Biochemist: This site on the molybdopterin synthase sulfur carrier subunit from Arenicella mixes acidic helical surface with loops bearing valine, proline and arginine. How does an antibody Fv satisfy both charged and greasy patches?

The target: MIKVRLFAHLRELAGTDTLEIPIGVMRTTGDLLDGLTPYAPSALIEALDDQSAMISVDQRYAGWEAPLHDGAEVGILPPVSGG

The starting Fv: VH: DVQLQESGPSLVKPSQTLSLTCSVTGDSIRFRGWSWIRKFPGNRLEYMGYVYYNGEKGYNPSLKSRISITRDTSKNQYYLDLNSVTTEDTATYYCANHFFLYWGQGTLVTVSA VL: DIVLTQSPATLSVTPGNSVSLSCRASQSVDKFLHWYQQKSHESPRLLIKYIDQRVSGIPSRFSGSGSGTDFTLSINSVETEDFGMYFCQQLFTELVTFGGGTKLEIK

Computed backbone of the complex, before any changes:
Amino acid sequence: MIKVRLFAHLRELAGTDTLEIPIGVMRTTGDLLDGLTPYAPSALIEALDDQSAMISVDQRYAGWEAPLHDGAEVGILPPVSGG
Amino acid sequence: DVQLQESGPSLVKPSQTLSLTCSVTGDSIRFRGWSWIRKFPGNRLEYMGYVYYNGEKGYNPSLKSRISITRDTSKNQYYLDLNSVTTEDTATYYCANHFFLYWGQGTLVTVSA
Amino acid sequence: DIVLTQSPATLSVTPGNSVSLSCRASQSVDKFLHWYQQKSHESPRLLIKYIDQRVSGIPSRFSGSGSGTDFTLSINSVETEDFGMYFCQQLFTELVTFGGGTKLEIK
């Protein structure tokens, strides 16, 4: 399972501040754009599609190209201005 | 939109290495994972393995001693090498993105003496 | 390895009738279950992802349902273009696996 924590207005788009999803075939943070679709509203998926959000893995900045592991805690934050 | 195209020989002799190329257009392999799949005569599909932009890769255990999947990000290409082939490796080989939304057209490879 | 068992192996149907295709997993795959169509001489075409999410451009007569280990692809009012092979696929584990397929043919 991966724990996904959402911040700021992303919580409102998701209707929750936390999602728990199976890792499945996901291996990088970029895979979340597909792997979240069965667990999140389309409004959240659309907001993440351009990859402008900031991504952390286990409380470290990671970006959208970083490895994911089973049990990871992923933070998703809105972009700093201009997003 | 993403497009994939397999290329390589259609005939390979037993004990040789089967080498295929997947060329990707409309997306960069830098940010995604890509997979190889084959379909045997009789319509059985087998997942072979994957490679990601960051070099992460995984292989079907049944092939692990013989398979290598590599990439060249400057060419937007992925490669399959399957060593020591036998007639049982005769199949149509496909490349696809790792979430299998986009597939190549497939290339038939026959292994025959 | 997660084994996907599709039934029936062959399904004969008159165009205009509806059918259901079964896929059963040897263990839970959660929501990580996709459905494909493959016609002769073509690549697999993704129809349904994650049990019930129809891919853009796929006709609404295709739908998916199920949970955990039991999954169904339904085709309402089969059309002649629908004849071919149908495969389920699980993506819950690193070793992706496919079902053996169901052949949909004209009765």
């Amino acid at each position: 399972m991966i724990k996904v924590r959402l911040f700021a207005h992303l919580r409102e788009l998701a209707g929750t501040d936390t999602l728990e999803i199976p890792i499945g075939v996901m291996r990088t943070t970029g895979d979340l754009l597909d792997g979240l679709t069965p667990y999140a509203p389309s409004a959240l998926i659309e907001a993440l599609d351009d990859q402008s959000a900031m991504i952390s893995v286990d409380q470290r900045y990671a970006g959208w190209e970083a490895p994911l592991h089973d049990g990871a805690e992923v933070g998703i934050l809105p972009p700093v201005s201009g997003g | 939109d993403v497009q994939l195209q397999e290329s390589g020989p259609s005939l390979v002799k037993p004990s040789q290495t089967l080498s295929l190329t997947c060329s990707v257009t409309g997306d960069s392999i830098r940010f995604r994972g890509w997979s190889w799949i084959r379909k045997f005569p009789g319509n059985r599909l087998e997942y072979m393995g994957y490679v990601y932009y960051n070099g992460e890769k995984g292989y079907n255990p049944s092939l692990k001693s013989r398979i290598s999947i590599t990439r060249d990000t400057s060419k937007n290409q992925y490669y399959l090498d399957l060593n020591s082939v036998t007639t049982e490796d005769t199949a149509t080989y496909y490349c696809a993105n790792h979430f299998f939304l986009y597939w190549g057209q497939g290339t038939l490879v026959t292994v025959s003496a | 390895d997660i084994v996907l068992t599709q039934s029936p192996a062959t399904l004969s149907v008159t165009p205009g009738n509806s059918v259901s295709l079964s896929c059963r997993a040897s263990q839970s795959v959660d929501k990580f279950l996709h459905w494909y169509q493959q016609k002769s001489h073509e690549s697999p075409r993704l129809l349904i992802k994650y049990i019930d999410q129809r891919v853009s451009g796929i006709p609404s007569r295709f739908s998916g349902s199920g949970s955990g280990t039991d999954f169904t692809l339904s085709i309402n009012s089969v059309e002649t273009e629908d004849f071919g092979m149908y495969f389920c696929q699980q993506l819950f584990t690193e070793l992706v696996t496919f079902g053996g397929g169901t052949k949909l043919e004209i009765k």

Structural biologist: Every structure and binding effect here is computed, not measured. Numbering runs sequentially along each chain, and each mutant is compared with the template, the best design so far.

Biochemist: Are tyrosine in place of light-chain Phe32 and phenylalanine in place of light-chain Leu91 harmful or helpful?

Structural biologist: Roughly neutral, as predicted. In CDR-L1, Phe32 rests on the target's Pro22, Gly24 and Tyr39, which tyrosine only grazes. In CDR-L3, Phe91 still meets target Val25 but loses a backbone hydrogen bond. New heavy-chain contacts may compensate, and the template stays.

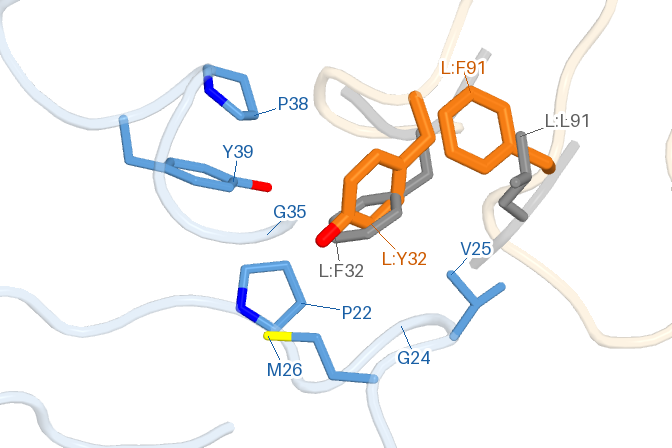
Light-chain Tyr32 and Phe91 near target Pro22, Val25 and Tyr39, with old side chains gray, new ones orange and the target blue. In every panel, a dashed line is a polar contact in that particular model; the text counts only contacts that most of the models share.

Biochemist: Is the mutant with glycine in place of light-chain Tyr50 and leucine in place of light-chain Phe92 predicted to bind weaker or stronger?

Structural biologist: Much weaker, the prediction says. Tyr50, in CDR-L2, hydrogen-bonds to target Asp34 and covers Pro38. Glycine gives up nearly all of that, while Leu92 still touches Pro22, so I suspect the missing tyrosine.

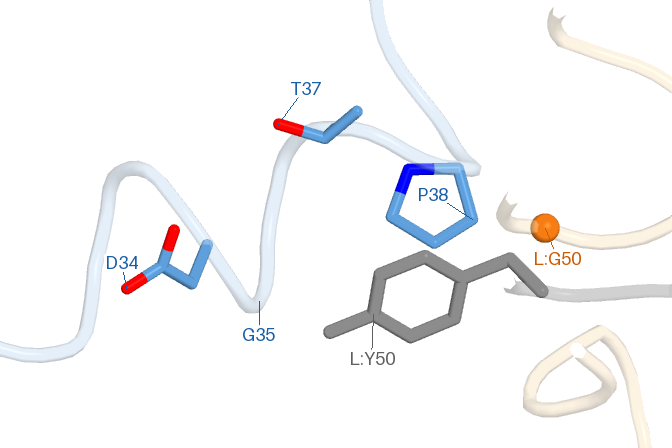
Glycine in place of light-chain Tyr50, near target Asp34 and Pro38.

Biochemist: What is the impact of tyrosine in place of heavy-chain Leu101?

Structural biologist: Predicted binding strength increases. This CDR-H3 leucine has no lasting contact, whereas tyrosine lies against target Asp34 and hydrogen-bonds to it. A hydroxyl on a long ring plausibly suits that carboxylate. This becomes the template.

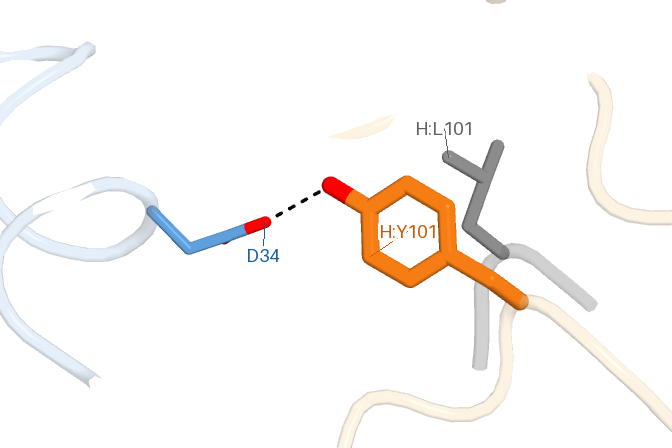
Tyrosine in place of heavy-chain Leu101, beside target Asp34.

Biochemist: Is the mutant with glutamine in place of heavy-chain Asn54 expected to bind worse?

Structural biologist: Yes, worse in the model. The longer CDR-H2 amide settles against target Pro67, which asparagine only brushes, but light-chain Gln53 loses its hydrogen bond to the target's Thr37 backbone. The new contact may shift the pose unfavorably.

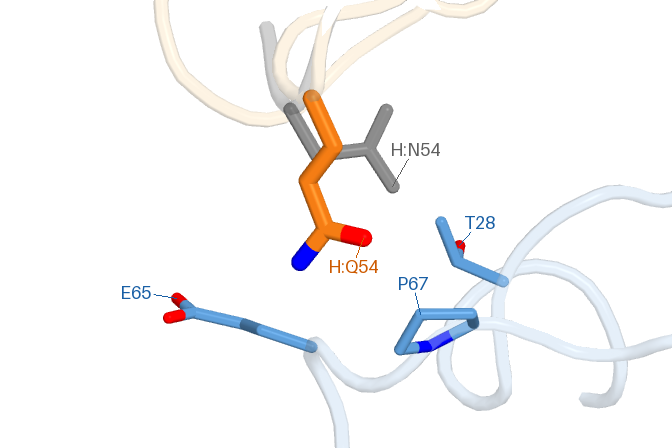
Glutamine in place of heavy-chain Asn54, near target Thr28 and Pro67.

Biochemist: Do methionine in place of heavy-chain His98 and threonine in place of light-chain Glu94 improve or worsen predicted binding?

Structural biologist: They are predicted to worsen it. Methionine still touches target Val25 but lacks histidine's hydrogen bond to its backbone, and threonine gives up a salt bridge with target Arg27. Either loss could matter.

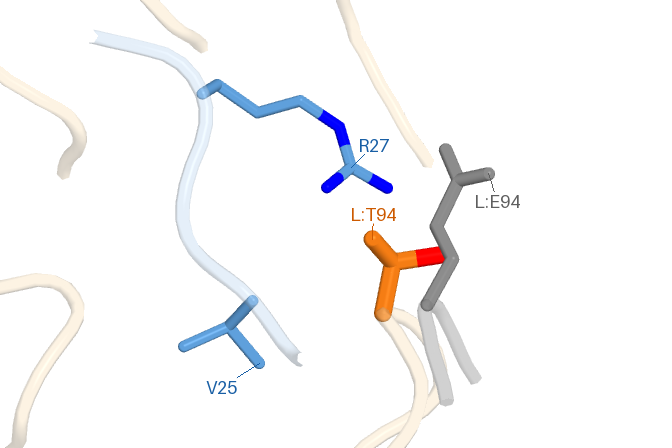
Threonine in place of light-chain Glu94, near target Val25 and Arg27.

Biochemist: Are histidine in place of heavy-chain Tyr52 and leucine in place of heavy-chain Glu56 helpful or harmful?

Structural biologist: Harmful, by prediction. In CDR-H2, Tyr52 lies across the target's Arg27, Thr28 and Asp31. The smaller histidine keeps the hydrogen bond to Asp31 but no longer packs against it. Leucine turns a salt bridge with Arg27 into simple contact. Their effects can't be separated.

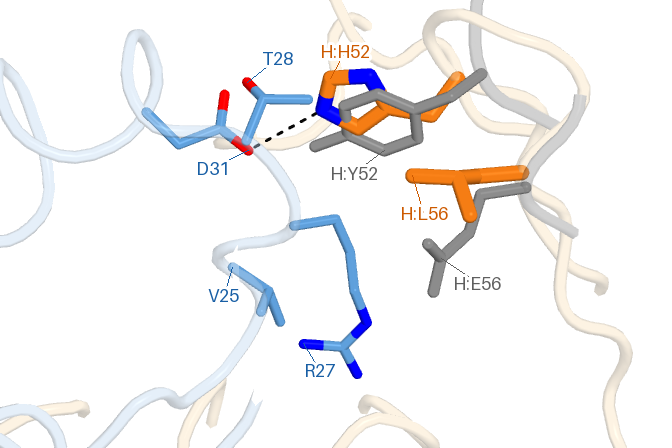
Heavy-chain His52 and Leu56 near target Arg27, Thr28 and Asp31.

Biochemist: With asparagine in place of heavy-chain Phe99 and phenylalanine in place of light-chain Tyr50, is the Fv expected to bind weaker or stronger?

Structural biologist: Most likely weaker, going by the prediction. Phe99, in CDR-H3, spans the target's Val25, Met26, Asp31 and Asp34, and the small, polar asparagine holds none of them. Phe50 preserves the packing on Asp34 and Pro38, which points toward position 99.

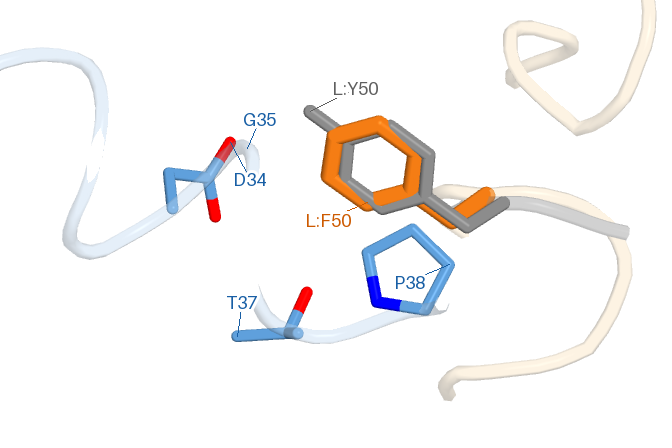
Phenylalanine in place of light-chain Tyr50, near target Asp34 and Pro38.

Biochemist: What does tyrosine in place of heavy-chain Phe99 do?

Structural biologist: Predicted binding strength falls sharply. The ring loses target Met26, and CDR-L1 loses contacts with target Pro22, Gly24 and Tyr39. Perhaps the hydroxyl has no room and displaces the Fv.

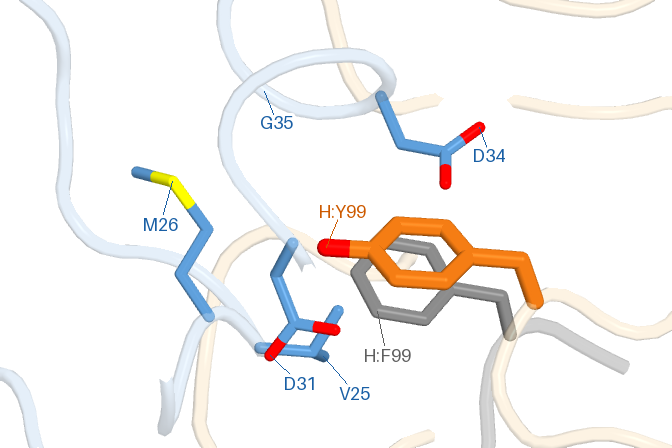
Tyrosine in place of heavy-chain Phe99, near target Val25, Met26 and Asp34.

Biochemist: Is the mutant with threonine in place of light-chain Tyr50 predicted to bind worse?

Structural biologist: Yes, far worse in the prediction, which finds no reliable pose. Threonine is presumably too short to cover target Asp34 and Pro38 as the ring does.

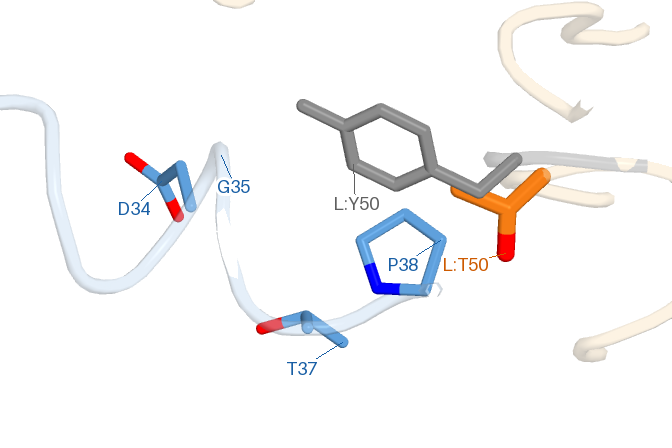
Threonine in place of light-chain Tyr50, with target Asp34 and Pro38.

Biochemist: Do aspartate in place of heavy-chain Glu56 and leucine in place of light-chain Phe32 improve or worsen computed binding?

Structural biologist: They improve predicted binding, and both enter the template. Yet aspartate loses the salt bridge to target Arg27, and leucine keeps only Pro22 of the ring's partners. Heavy-chain Tyr53 gains a hydrogen bond to the target's Glu65 backbone, but the contacts don't readily explain the result.

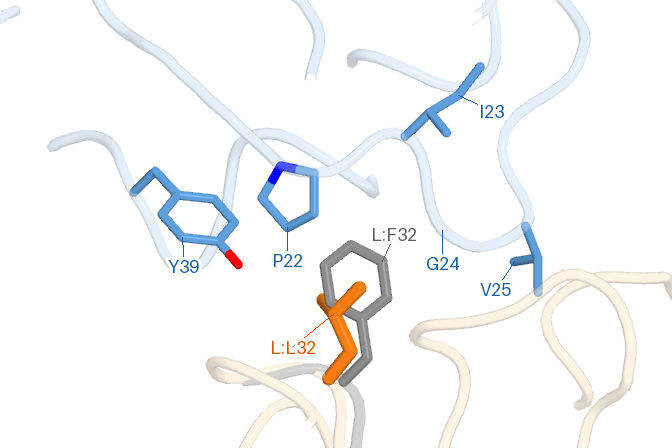
Leucine in place of light-chain Phe32, near target Pro22 and Tyr39.

Biochemist: Are tyrosine in place of heavy-chain Phe31 and arginine in place of heavy-chain Tyr52 harmful or helpful?

Structural biologist: Very harmful, as computed. Tyr31, in CDR-H1, keeps its contact with target Glu65. Arginine abandons target Thr28 and Asp31 and touches only Arg27, where like charges may repel. Light-chain Lys49 also loses its salt bridge to target Asp34.

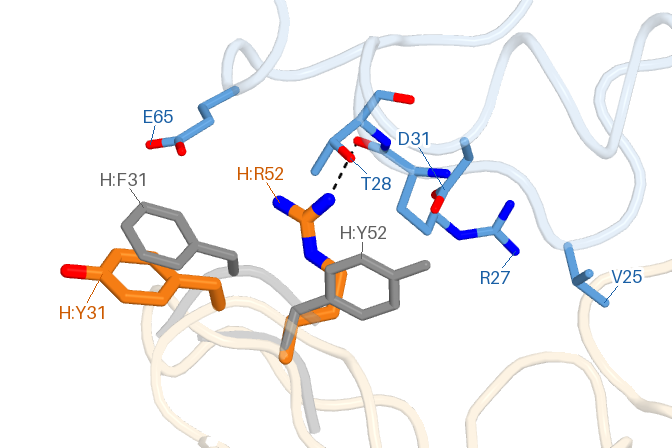
Heavy-chain Tyr31 and Arg52 near target Arg27, Asp31 and Glu65.

Biochemist: Would leucine in place of heavy-chain Phe99 make predicted binding weaker or stronger?

Structural biologist: Probably neither, according to the model, so the template stays. Leucine retains only target Asp34 among the ring's partners. Nonpolar bulk that fits may matter more here than any individual contact.

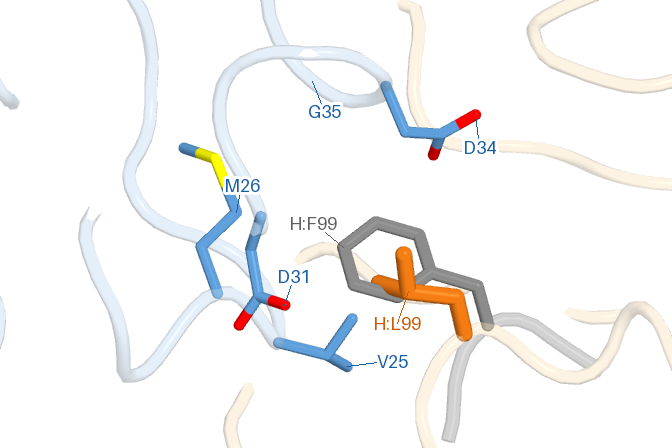
Leucine in place of heavy-chain Phe99, near target Val25 and Asp34.

Biochemist: What is the impact of isoleucine in place of heavy-chain Phe99, with serine in place of light-chain Leu91?

Structural biologist: Predicted binding is essentially unaffected, and neither is kept. Isoleucine merely skims target Val25 and Asp31, but is again bulky and nonpolar. Serine preserves the hydrogen bond to Val25, which runs between backbones and needs no large side chain.

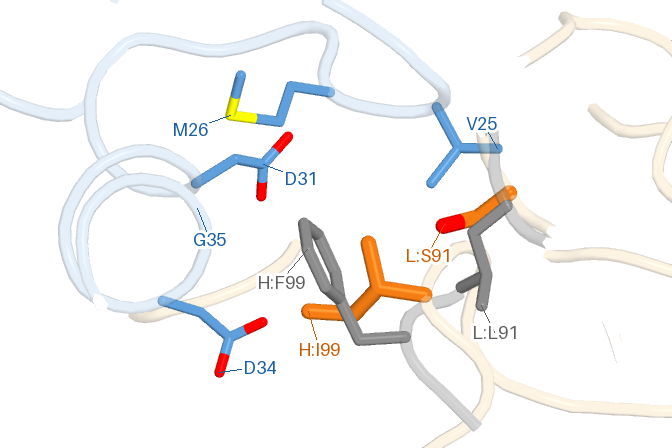
Heavy-chain Ile99 and light-chain Ser91 near target Val25 and Asp31.

Biochemist: Is the mutant with isoleucine in place of heavy-chain Phe31 and methionine in place of light-chain Gln53 expected to bind worse?

Structural biologist: No, better by prediction, and this becomes the template. Isoleucine lets go of target Glu65, while nearby heavy-chain Arg30 gains a salt bridge with target Asp49. In CDR-L2, methionine trades hydrogen bonds to target Thr37 for packing, and the light chain's grip on Asp34 loosens. The new bridge may outweigh those losses, though neither change can be credited alone.

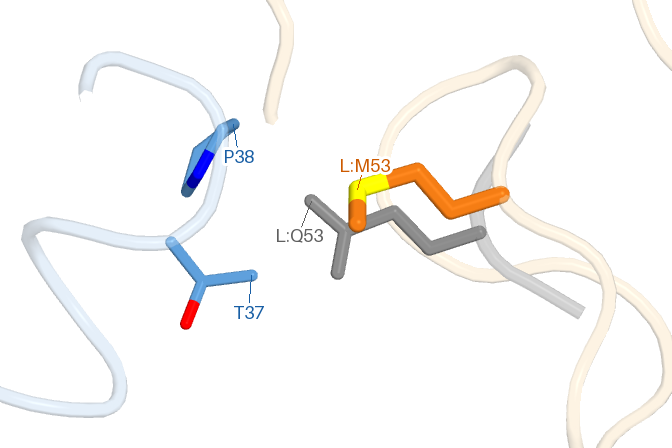
Methionine in place of light-chain Gln53, near target Thr37 and Pro38.

Biochemist: Do lysine in place of heavy-chain Tyr52 and arginine in place of light-chain Tyr50 improve or worsen modelled binding?

Structural biologist: They greatly worsen predicted binding, leaving no trustworthy pose. The template's rings cover the target's Arg27 and Asp31 on one side and Thr37 and Pro38 on the other. Flexible cations seem poor substitutes, despite the nearby acids.

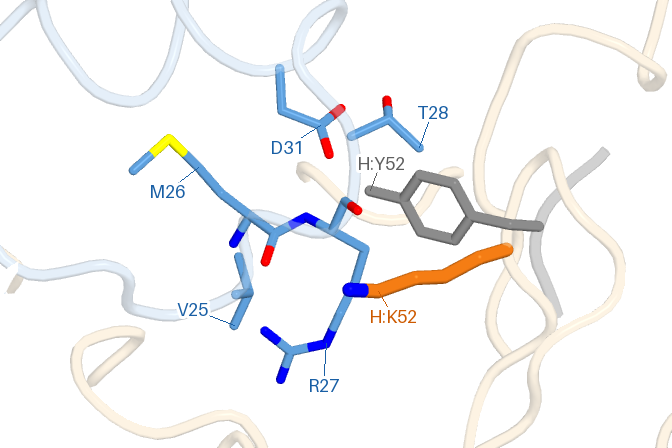
Lysine in place of heavy-chain Tyr52, laid onto the template's pose near target Arg27 and Asp31.

Biochemist: Are proline in place of heavy-chain Phe99 and asparagine in place of light-chain Asp30 harmful or helpful?

Structural biologist: Harmful, the model suggests. Asparagine keeps aspartate's contacts with target Pro22 and Tyr39, hydrogen bond included. Proline hardly reaches target Val25 and Asp34 and could distort CDR-H3, making it the likelier cause.

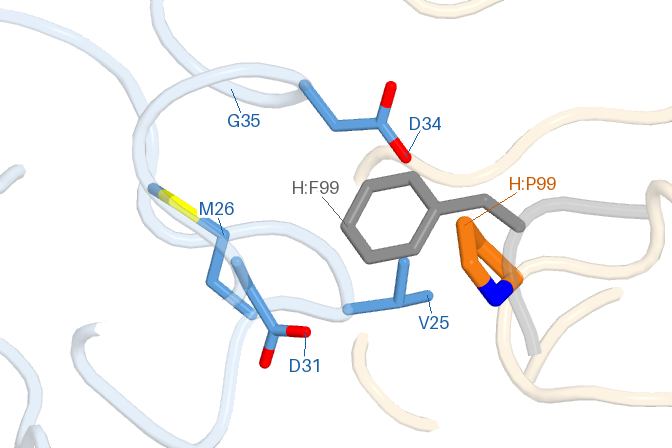
Proline in place of heavy-chain Phe99, near target Val25 and Asp34.

Biochemist: With tyrosine in place of light-chain Phe92 and proline in place of light-chain Glu94, is the Fv predicted to bind weaker or stronger?

Structural biologist: About equally in the prediction, so the template stands. Either ring rests on target Pro22. Proline loses contact with target Arg27, but the glutamate forms no salt bridge in this template and may contribute little.

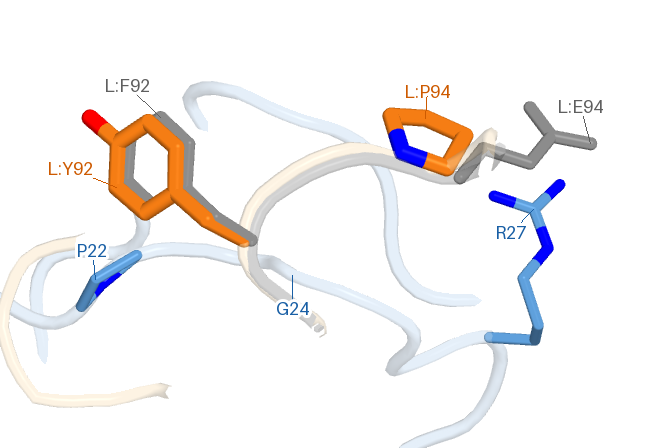
Light-chain Tyr92 and Pro94 near target Pro22, Gly24 and Arg27.

Biochemist: Which design is best overall?

Structural biologist: The one carrying heavy-chain Ile31, Asp56 and Tyr101 with light-chain Leu32 and Met53. It is predicted to bind far better than the starting Fv, with a confidently modelled interface.

Its sequence: VH: DVQLQESGPSLVKPSQTLSLTCSVTGDSIRIRGWSWIRKFPGNRLEYMGYVYYNGDKGYNPSLKSRISITRDTSKNQYYLDLNSVTTEDTATYYCANHFFYYWGQGTLVTVSA VL: DIVLTQSPATLSVTPGNSVSLSCRASQSVDKLLHWYQQKSHESPRLLIKYIDMRVSGIPSRFSGSGSGTDFTLSINSVETEDFGMYFCQQLFTELVTFGGGTKLEIK

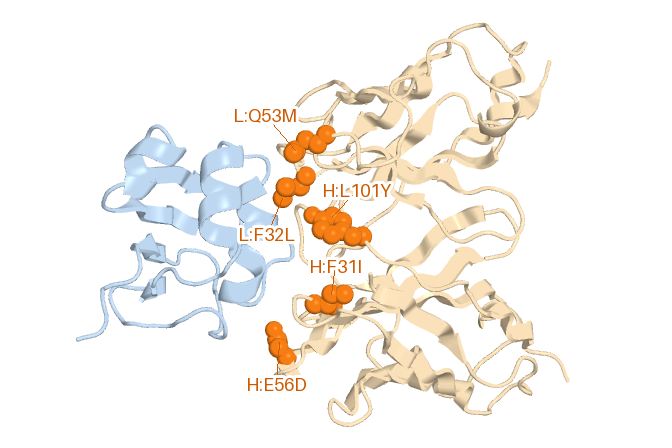
The final complex, with the target pale blue, the Fv pale orange and changed side chains as orange spheres.

Biochemist: So what does this target want?

Structural biologist: The predictions favor tyrosines along its acidic helical face: heavy-chain Tyr52 at Asp31, heavy-chain Tyr101 at Asp34, and light-chain Tyr50 over Thr37 and Pro38. Heavy-chain position 99 suits a bulky nonpolar residue, phenylalanine or leucine, beside His98, which hydrogen-bonds to the target's Val25 backbone. Around the edges, light-chain Leu32 and Phe92 cover target Pro22, and heavy-chain Arg30 pairs with target Asp49, though no single change isolates these contributions.

The predictions disfavor tyrosine at heavy-chain 99, glutamine at heavy-chain 54 and a short side chain at light-chain 50. From paired changes, they also argue against asparagine or proline at heavy-chain 99, and against exchanging heavy-chain Tyr52 or light-chain Tyr50 for a positive charge.